The target is a DUF2262 domain-containing protein from Bacillota.

Target sequence: MNLRYVKGSYIDEIPVEGRPVLFVLEGLEEGRCKEAKTYSEAVWEWILSHRLRVMAHAPLLAKFKNERWRNDGEPEITADQIRAYLERINSVYVTYNGDFDVFFATNEIFGDYAIVITMSRDYQFKGLRLL

Starting antibody Fv, with its heavy chain (HC) and light chain (LC) each numbered sequentially: VH: DVQLQESGPSLVKPSQTLSLTCSVTGDSVTNDFWSWIRKFPGNRLEYMGYVALDGGTAYNPSLKSRISITRDTSKNQYYLDLNSVTTEDTATYYCANDYLDYWGQGTLVTVSA VL: DIVLTQSPATLSVTPGNSVSLSCRASQSIFNFLHWYQQKSHESPRLLIKFANQLESGIPSRFSGSGSGTDFTLSINSVETEDFGMYFCQQSRTELYTFGGGTKLEIK

Modelled complex:
């Protein structure tokens, strides 16, 4: 990870399968690059090593899509179909010693909104939303 | 508070299937990842695997061909099946939540002829 | 597999003295290291999570330190209720592994 401090945040673009993932760490002052790197690498490694814990909320999203975002004549979507969208991380926003958000591109199933999964600093699920 | 309780036979014969139940109270089995862990004689702990809140599973590679972890959401229970047991599977078996901060009391299972 | 090596295997201590227990990982586990106590006939009890975060309800005489591969559990002024087994556990990987344990016994 090669974080740069830009306007209050430590930022990197991490290549994953040839696509950049934006990683942002907030809430840590400038000049703390070693701490920023150590903290950010732990969060990133957790996300990569625990994809099932991030993706386990696909049934909730499928239910939400089918109940609130389904167009007339559109077939119901399954949790397995939602999991395919959750395989590709778009960006990660982290608060130092706080929550982090993992953003996923929706590919039009929720219009222009991204799926956001929020995890606590103890890596517990806190919620999901469209943003 | 979450409470977990193991149940099942205390004695199983070699080559049979060891089947255990974990009853969960204070939370829904659909709200967390649920683990099985065992402790061998001599105090060695082994993480066996989990069932996720969406029903997905992951298993210790050393057990992968023999282990199955399932759940019944209507009974708020999850289960361990370990096939083709040997005396080396004699252990105390624990159920636990994802981050292992809630454990059952443990149940000793002896595999003996 | 990530192997956790605990040392010493047995530690004898007089109550009131302080001790340190070691856990070493075969590769970096960042701060994904947790400490448990298990007394005879009881289930494991979580003491420290993420290397240095004291679990709610655990006495402040327990503390954890370390990152990467080398971790330490410290008990300041050991009390008689502290005797038993201590295990470290890693959660860097989807499937957890445990150390072999340290037995803390009365000297």
């Amino acid at each position: 990870m090669n974080l740069r401090y830009v306007k209050g945040s430590y930022i990197d673009e991490i290549p994953v399968e040839g696509r950049p993932v934006l990683f942002v760490l907030e809430g840590l002052e400038e000049g703390r690059c070693k701490e920023a790197k150590t903290y950010s690498e732990a969060v990133w490694e957790w996300i990569l090593s625990h994809r099932l814990r991030v993706m386990a909320h696909a049934p909730l999203l499928a239910k939400f899509k089918n109940e609130r975002w389904r167009n007339d004549g559109e077939p119901e979507i399954t949790a397995d179909q939602i999991r395919a969208y959750l395989e590709r991380i778009n960006s990660v926003y982290v608060t130092y010693n706080g929550d982090f958000d993992v953003f996923f591109a929706t590919n039009e199933i929720f219009g222009d909104y991204a799926i956001v999964i929020t995890m606590s600093r103890d890596y517990q699920f806190k919620g999901l939303r469209l943003l | 508070d979450v409470q977990l309780q193991e149940s099942g036979p205390s004695l199983v014969k070699p080559s049979q299937t060891l089947s255990l139940t974990c009853s969960v109270t204070g939370d829904s089995v659909t709200n967390d990842f649920w683990s099985w862990i065992r402790k061998f004689p001599g105090n060695r702990l082994e993480y066996m695997g989990y069932v996720a809140l969406d029903g997905g599973t992951a298993y210790n590679p050393s057990l992968k061909s023999r282990i199955s972890i399932t759940r019944d959401t209507s009974k708020n229970q999850y289960y361990l099946d370990l096939n083709s047991v040997t005396t080396e599977d004699t252990a105390t078996y624990y159920c636990a939540n994802d981050y292992l901060d809630y454990w059952g009391q443990g149940t000793l299972v002896t595999v003996s002829a | 597999d990530i192997v956790l090596t605990q040392s010493p295997a047995t530690l004898s201590v007089t109550p009131g003295n302080s001790v340190s227990l070691s856990c070493r990982a075969s590769q970096s586990i960042f701060n994904f290291l947790h400490w448990y106590q298990q007394k005879s006939h009881e289930s494991p009890r979580l003491l420290i999570k993420f290397a240095n975060q004291l679990e709610s309800g655990i006495p402040s005489r327990f503390s954890g330190s370390g990152s990467g591969t080398d971790f330490t559990l410290s008990i300041n002024s050991v009390e008689t209720e502290d005797f038993g087994m201590y295990f470290c556990q890693q959660s860097r990987t989807e499937l957890y592994t445990f150390g072999g344990g340290t037995k803390l016994e009365i000297k």

All structures and binding effects described here are computed, and none is measured.

What does HC Y50L do to the starting design? It brings a large predicted gain and is carried forward. The tyrosine in CDR-H2 rests against target L52, which the smaller leucine only grazes. Meanwhile LC E94 comes to lie against target H50 and L52 and hydrogen-bonds to the L52 backbone. Removing the bulky ring may let the light chain settle closer.

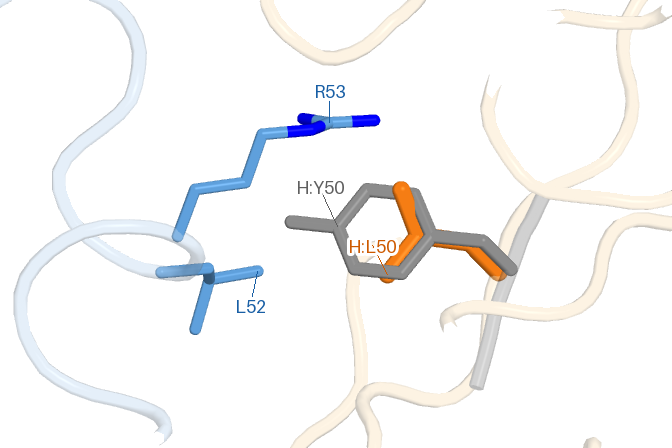
HC Y50L beside target L52 and R53, with the old side chain in gray, the new one in orange and the target in blue. Throughout, dashed lines are the polar contacts of just the one model drawn; the text follows the consensus of the predictions, so the two can differ.

How does LC F50M compare with this new parent, the best design so far? It underperforms badly in silico. The CDR-L2 phenylalanine lies against target D122 and Y123, whereas methionine reaches only Y123. A flat, rigid ring probably covers this target loop better than a flexible chain does.

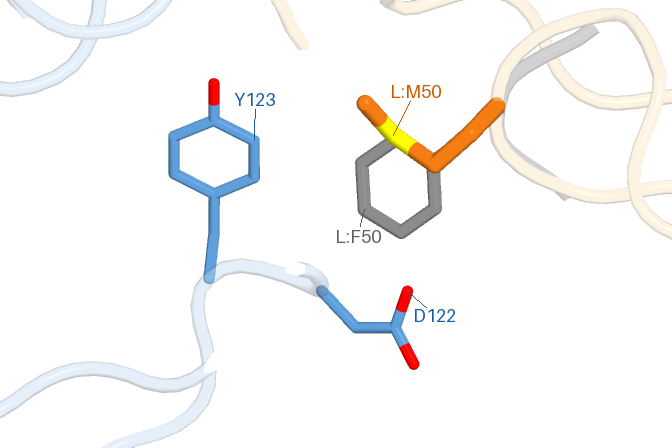
LC F50M with target D122 and Y123.

What happens when HC N31S, D98G and Y99P are made together? The predicted loss is large. In CDR-H3, glycine gives up the salt bridge from HC D98 to target R53. Proline loses the hydrogen bond from HC Y99 to the target Y123 backbone and the ring's packing against Y123 and Q124. HC 31 has no lasting contact either way, so the CDR-H3 changes are the likelier causes.

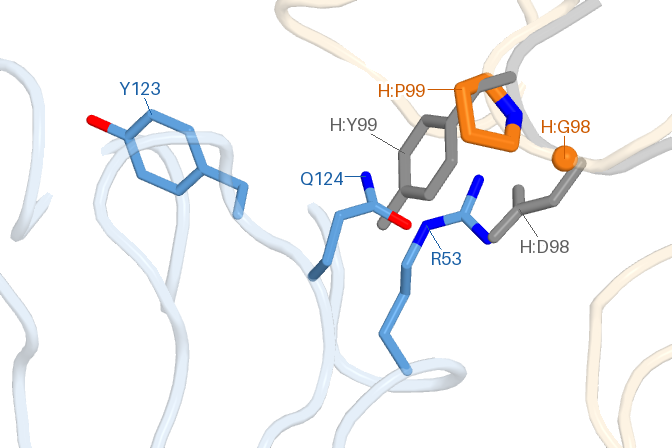
HC Y99P and D98G with target R53, Y123 and Q124.

What is the effect of HC A58F? It is predicted to be tolerated, with no real gain, and the parent stays. Alanine and phenylalanine at this CDR-H2 position both just brush target L52, so the extra bulk finds little to do.

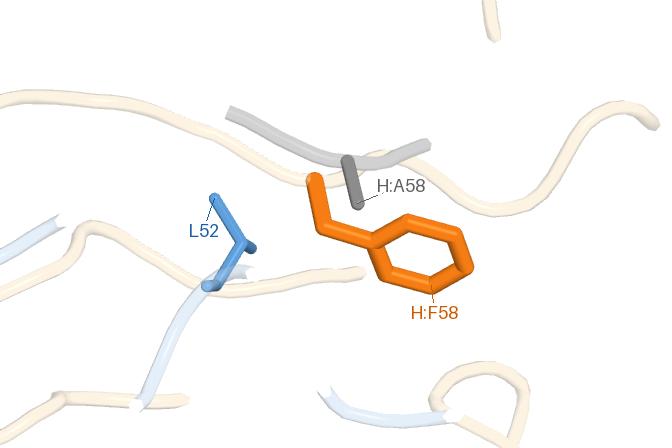
HC A58F with target L52.

How does the step combining HC V29I, L50Y and Y99P fare? It is predicted to be very damaging. Proline again removes the tyrosine's contacts with target Y123 and leaves Q124 scarcely touched. Restoring HC Y50 brings back its packing on target L52, while LC E94 loses its contact with target H50 and its bond to the L52 backbone. That fits the idea that the ring holds the light chain away, though either change could explain the loss. HC 29 stays clear of the target.

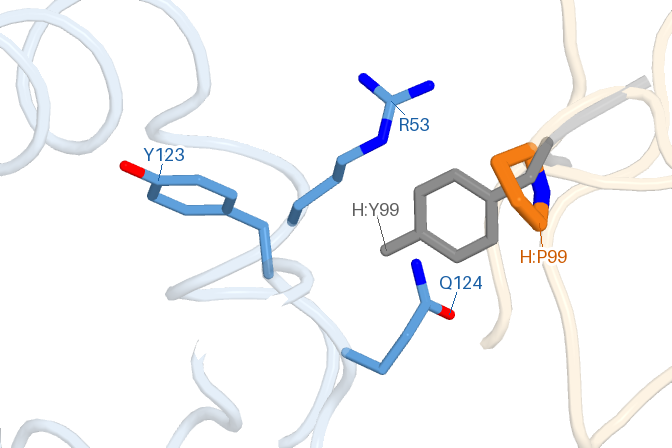
HC Y99P with target R53, Y123 and Q124.

What follows from the framework change LC K49Y? A large predicted loss follows. Lysine forms a salt bridge with target D122, and the uncharged tyrosine hardly meets that residue. The bond from LC E94 to the target L52 backbone also disappears. Although outside the CDRs, this positive charge seems to help hold the interface in place.

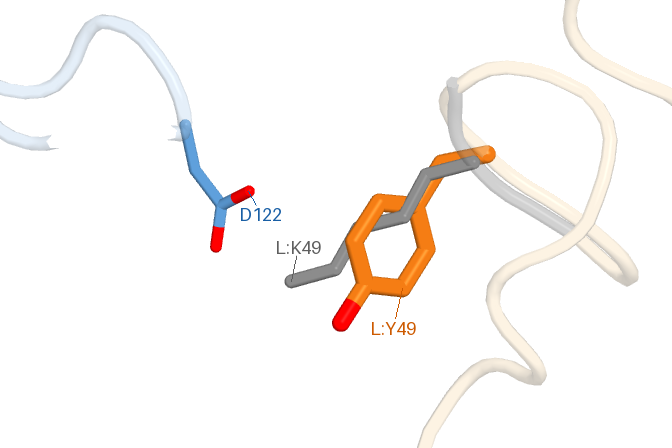
LC K49Y with target D122.

Where do HC G56R, HC A58V and LC E55V leave the design? It outperforms the parent in silico, and all three changes are kept. In CDR-H2, arginine reaches target L52 and R83 where glycine had no steady contact, and valine turns a glancing touch on L52 into packing. This added contact may outweigh the repulsion expected between the new arginine and target R83. LC 55 makes no stable contact before or after, and the step cannot divide the credit.

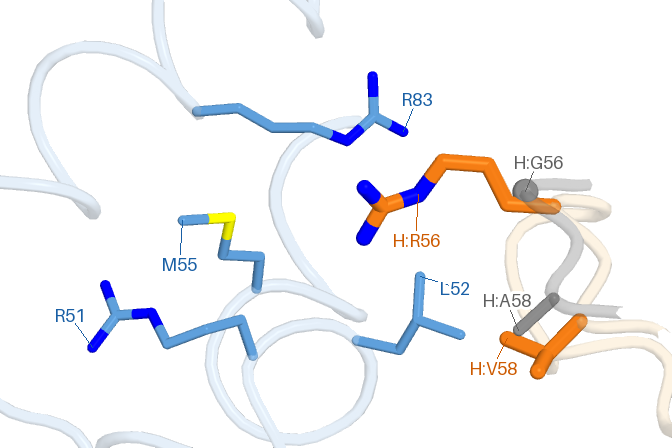
HC G56R and A58V with target R51, L52, M55 and R83.

What comes of HC D54T with LC F32M and S91G? The design underperforms its parent by a wide margin in silico. Threonine in CDR-H2 still sits against target A56 and P59 but cannot replace the aspartate's salt bridge to R83. Methionine in CDR-L1 keeps target A42 and W46 but loses Y123. LC 91 retains its backbone hydrogen bond to target H50. Elsewhere, HC L53 leaves target H57, HC V58 loosens from target L52, and LC E94 loses its bond to that residue, suggesting a wider shift.

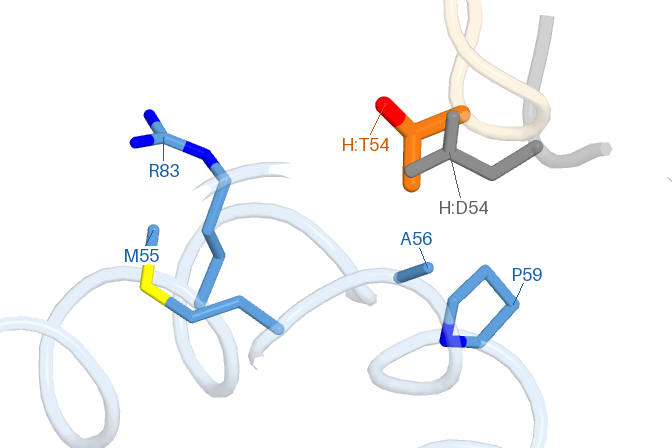
HC D54T with target M55, A56, P59 and R83.

How do LC I29V, Q53D and Y96F perform as a set? They are predicted to be advantageous and give the next parent. The CDR-L2 glutamine only skims target R121 and D122, while aspartate forms a salt bridge with R121, a plausible source of the gain despite the like charge of D122 nearby. Phenylalanine in CDR-L3 gives up the tyrosine's hydrogen bond to target R53, evidently an affordable cost in this combination. LC 29 stays off the target, and HC A52 takes up packing on target L52 as HC V58 eases away.

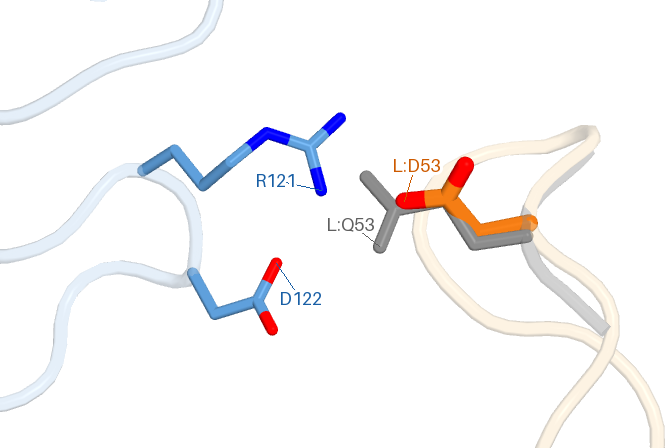
LC Q53D with target R121 and D122.

What about HC R56Y, HC Y99V and LC R92Y? The result is a large predicted loss, with no reliable model of the complex. In the parent, HC R56 lies against target L52 and R83, HC Y99 holds Y123 and Q124, and LC R92 forms a salt bridge with E45. Tyrosine lacks the charge for that bridge, and valine lacks the ring and hydroxyl, but the new contacts cannot be read.

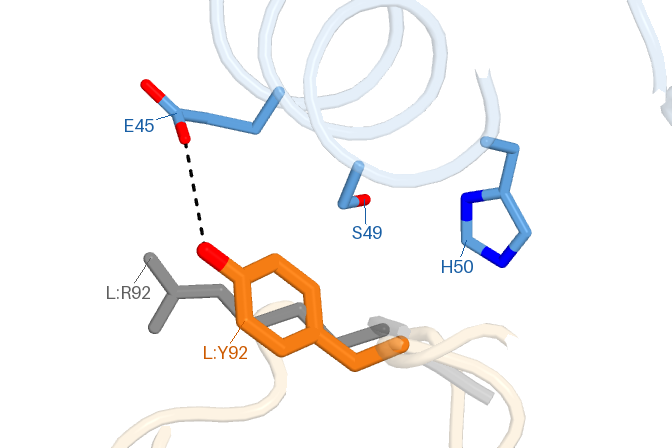
LC R92Y with target E45, S49 and H50.

What results from HC Y99W together with LC F30E and F50H? This set is predicted to be severely damaging, and again the binding arrangement is uncertain. It replaces the rings that meet target Y123 and Q124 (HC Y99), E41, A42 and E45 (LC F30), and D122 and Y123 (LC F50). Glutamate at LC 30 could be repelled by the target's two glutamates, though the larger tryptophan or more polar histidine could also be responsible.

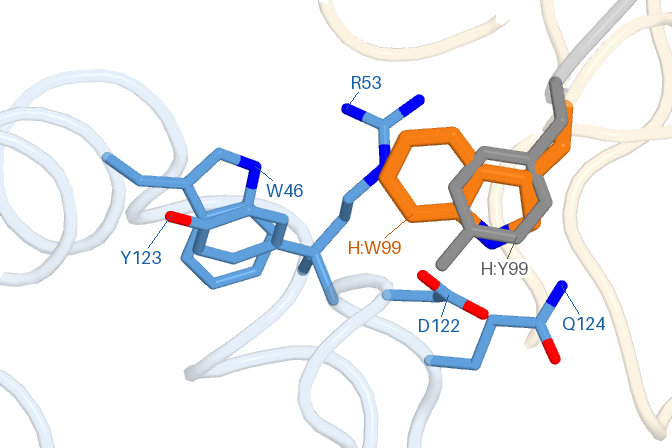
HC Y99W with target W46, R53, D122, Y123 and Q124.

How does HC D54W do on its own? It underperforms in silico. Tryptophan lies against target L52, A56 and R83, but the salt bridge to R83 and the contact with P59 are gone. HC A52 also leaves target L52, and HC R56 leaves target R83. As in the step with threonine, the design loses ground without the aspartate, suggesting that its charge is worth more here than added bulk.

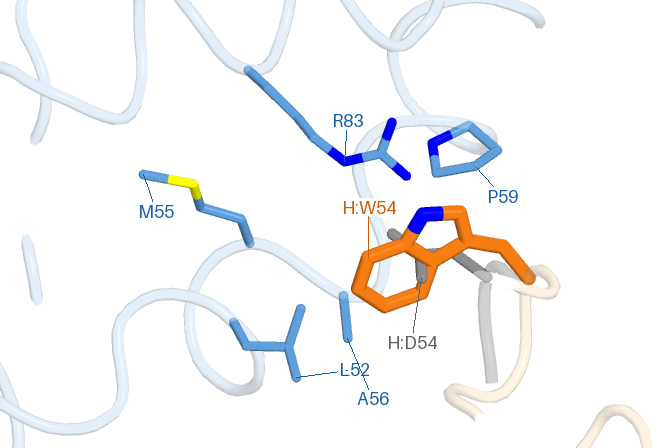
HC D54W with target L52, M55, A56, P59 and R83.

What do LC F32L, S91V and T93G bring? They bring a large predicted loss. Leucine keeps target W46 and Y123 but misses A42, so, like methionine earlier, it covers only part of what phenylalanine spans. In CDR-L3, LC 91 keeps its backbone bond to target H50, and the new glycine adds one where threonine made only slight contact. However, LC R92 loses its backbone bond to target S49, and LC E94 its bond to the target R53 backbone. The loop may have shifted, so the lost ring cannot take all the blame.

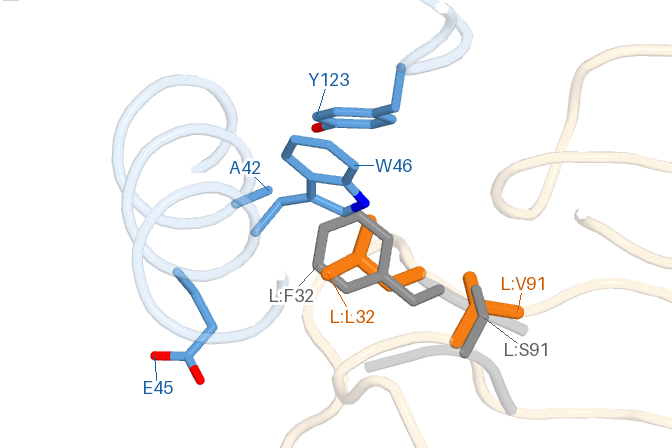
LC F32L and S91V with target A42, E45, W46 and Y123.

How does the design respond to LC F30K, S91Q and R92N? It heavily underperforms the parent in silico. Lysine might seem suited to this acidic helix, yet it only packs against target E45, losing the phenylalanine's contacts with E41 and A42. Asparagine keeps the backbone bond to target S49 but loses the arginine's packing and salt bridge with E45. LC 91 still bonds to target H50, so the weaker hold on the helix is the likelier explanation.

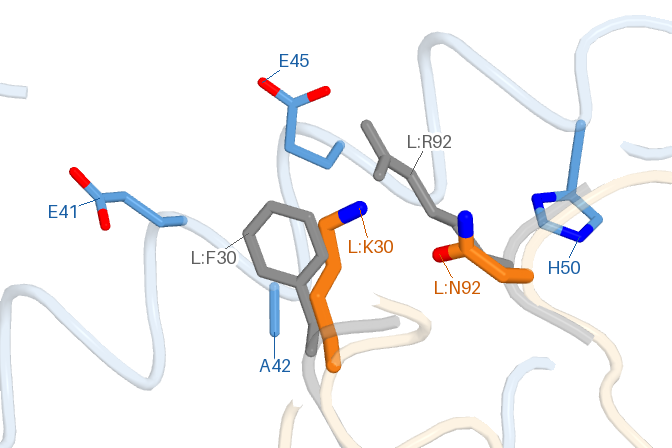
LC R92N and F30K with target E41, A42, E45 and H50.

What is the outcome of HC V58E, HC Y99S and LC S91R? The combination is predicted to be damaging, and the parent stands. Serine loses the tyrosine's contacts with target Y123 and Q124. Arginine at LC 91 preserves the backbone bond to target H50 but puts a positive charge near target R53. HC 58 only brushes target L52 either way, while HC A52 leaves it, and LC E94 trades its bond to the target R53 backbone for one to R51. The missing ring and the repulsion may both contribute.

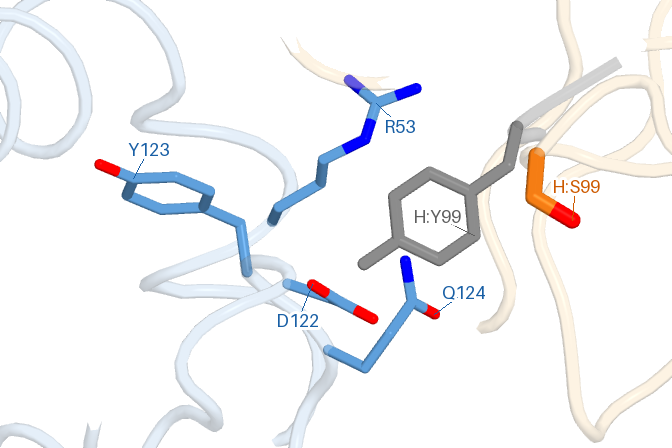
HC Y99S with target R53, D122, Y123 and Q124.

The best design overall carries HC Y50L, G56R and A58V with LC I29V, Q53D, E55V and Y96F. It far outperforms the start in silico, and its interface is modelled with confidence.

Final sequence: VH: DVQLQESGPSLVKPSQTLSLTCSVTGDSVTNDFWSWIRKFPGNRLEYMGLVALDGRTVYNPSLKSRISITRDTSKNQYYLDLNSVTTEDTATYYCANDYLDYWGQGTLVTVSA VL: DIVLTQSPATLSVTPGNSVSLSCRASQSVFNFLHWYQQKSHESPRLLIKFANDLVSGIPSRFSGSGSGTDFTLSINSVETEDFGMYFCQQSRTELFTFGGGTKLEIK

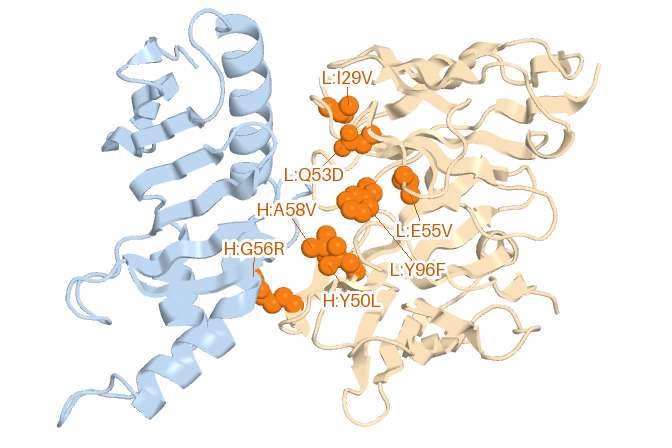
The whole final complex, with the target in pale blue, the binder in pale orange and the side chains that differ from the start as orange spheres.

For this target, the predictions favor aromatic rings on its helices and its Y123 loop: LC F30 against target E41, A42 and E45, LC F32 across A42, W46 and Y123, LC F50 on D122 and Y123, and HC Y99 on Y123 and Q124. The support is most direct for LC F50, since the others change only in combinations.

They also favor opposite charges, pairing LC K49 with target D122, HC D54 with R83, HC D98 with R53, LC R92 with E45 and LC D53 with R121. Single changes support the first two pairs.

Around target L52, the predictions prefer leucine to tyrosine at HC 50, apparently leaving room for LC E94 to bond to the target backbone. HC A52 and R56 add packing there, HC 58 seems permissive, and HC F33 and L53, never varied, cover the helix out to target H57. The changes to avoid are those that replace the contacting rings, trade a salt bridge for bulk, or put tyrosine back at HC 50.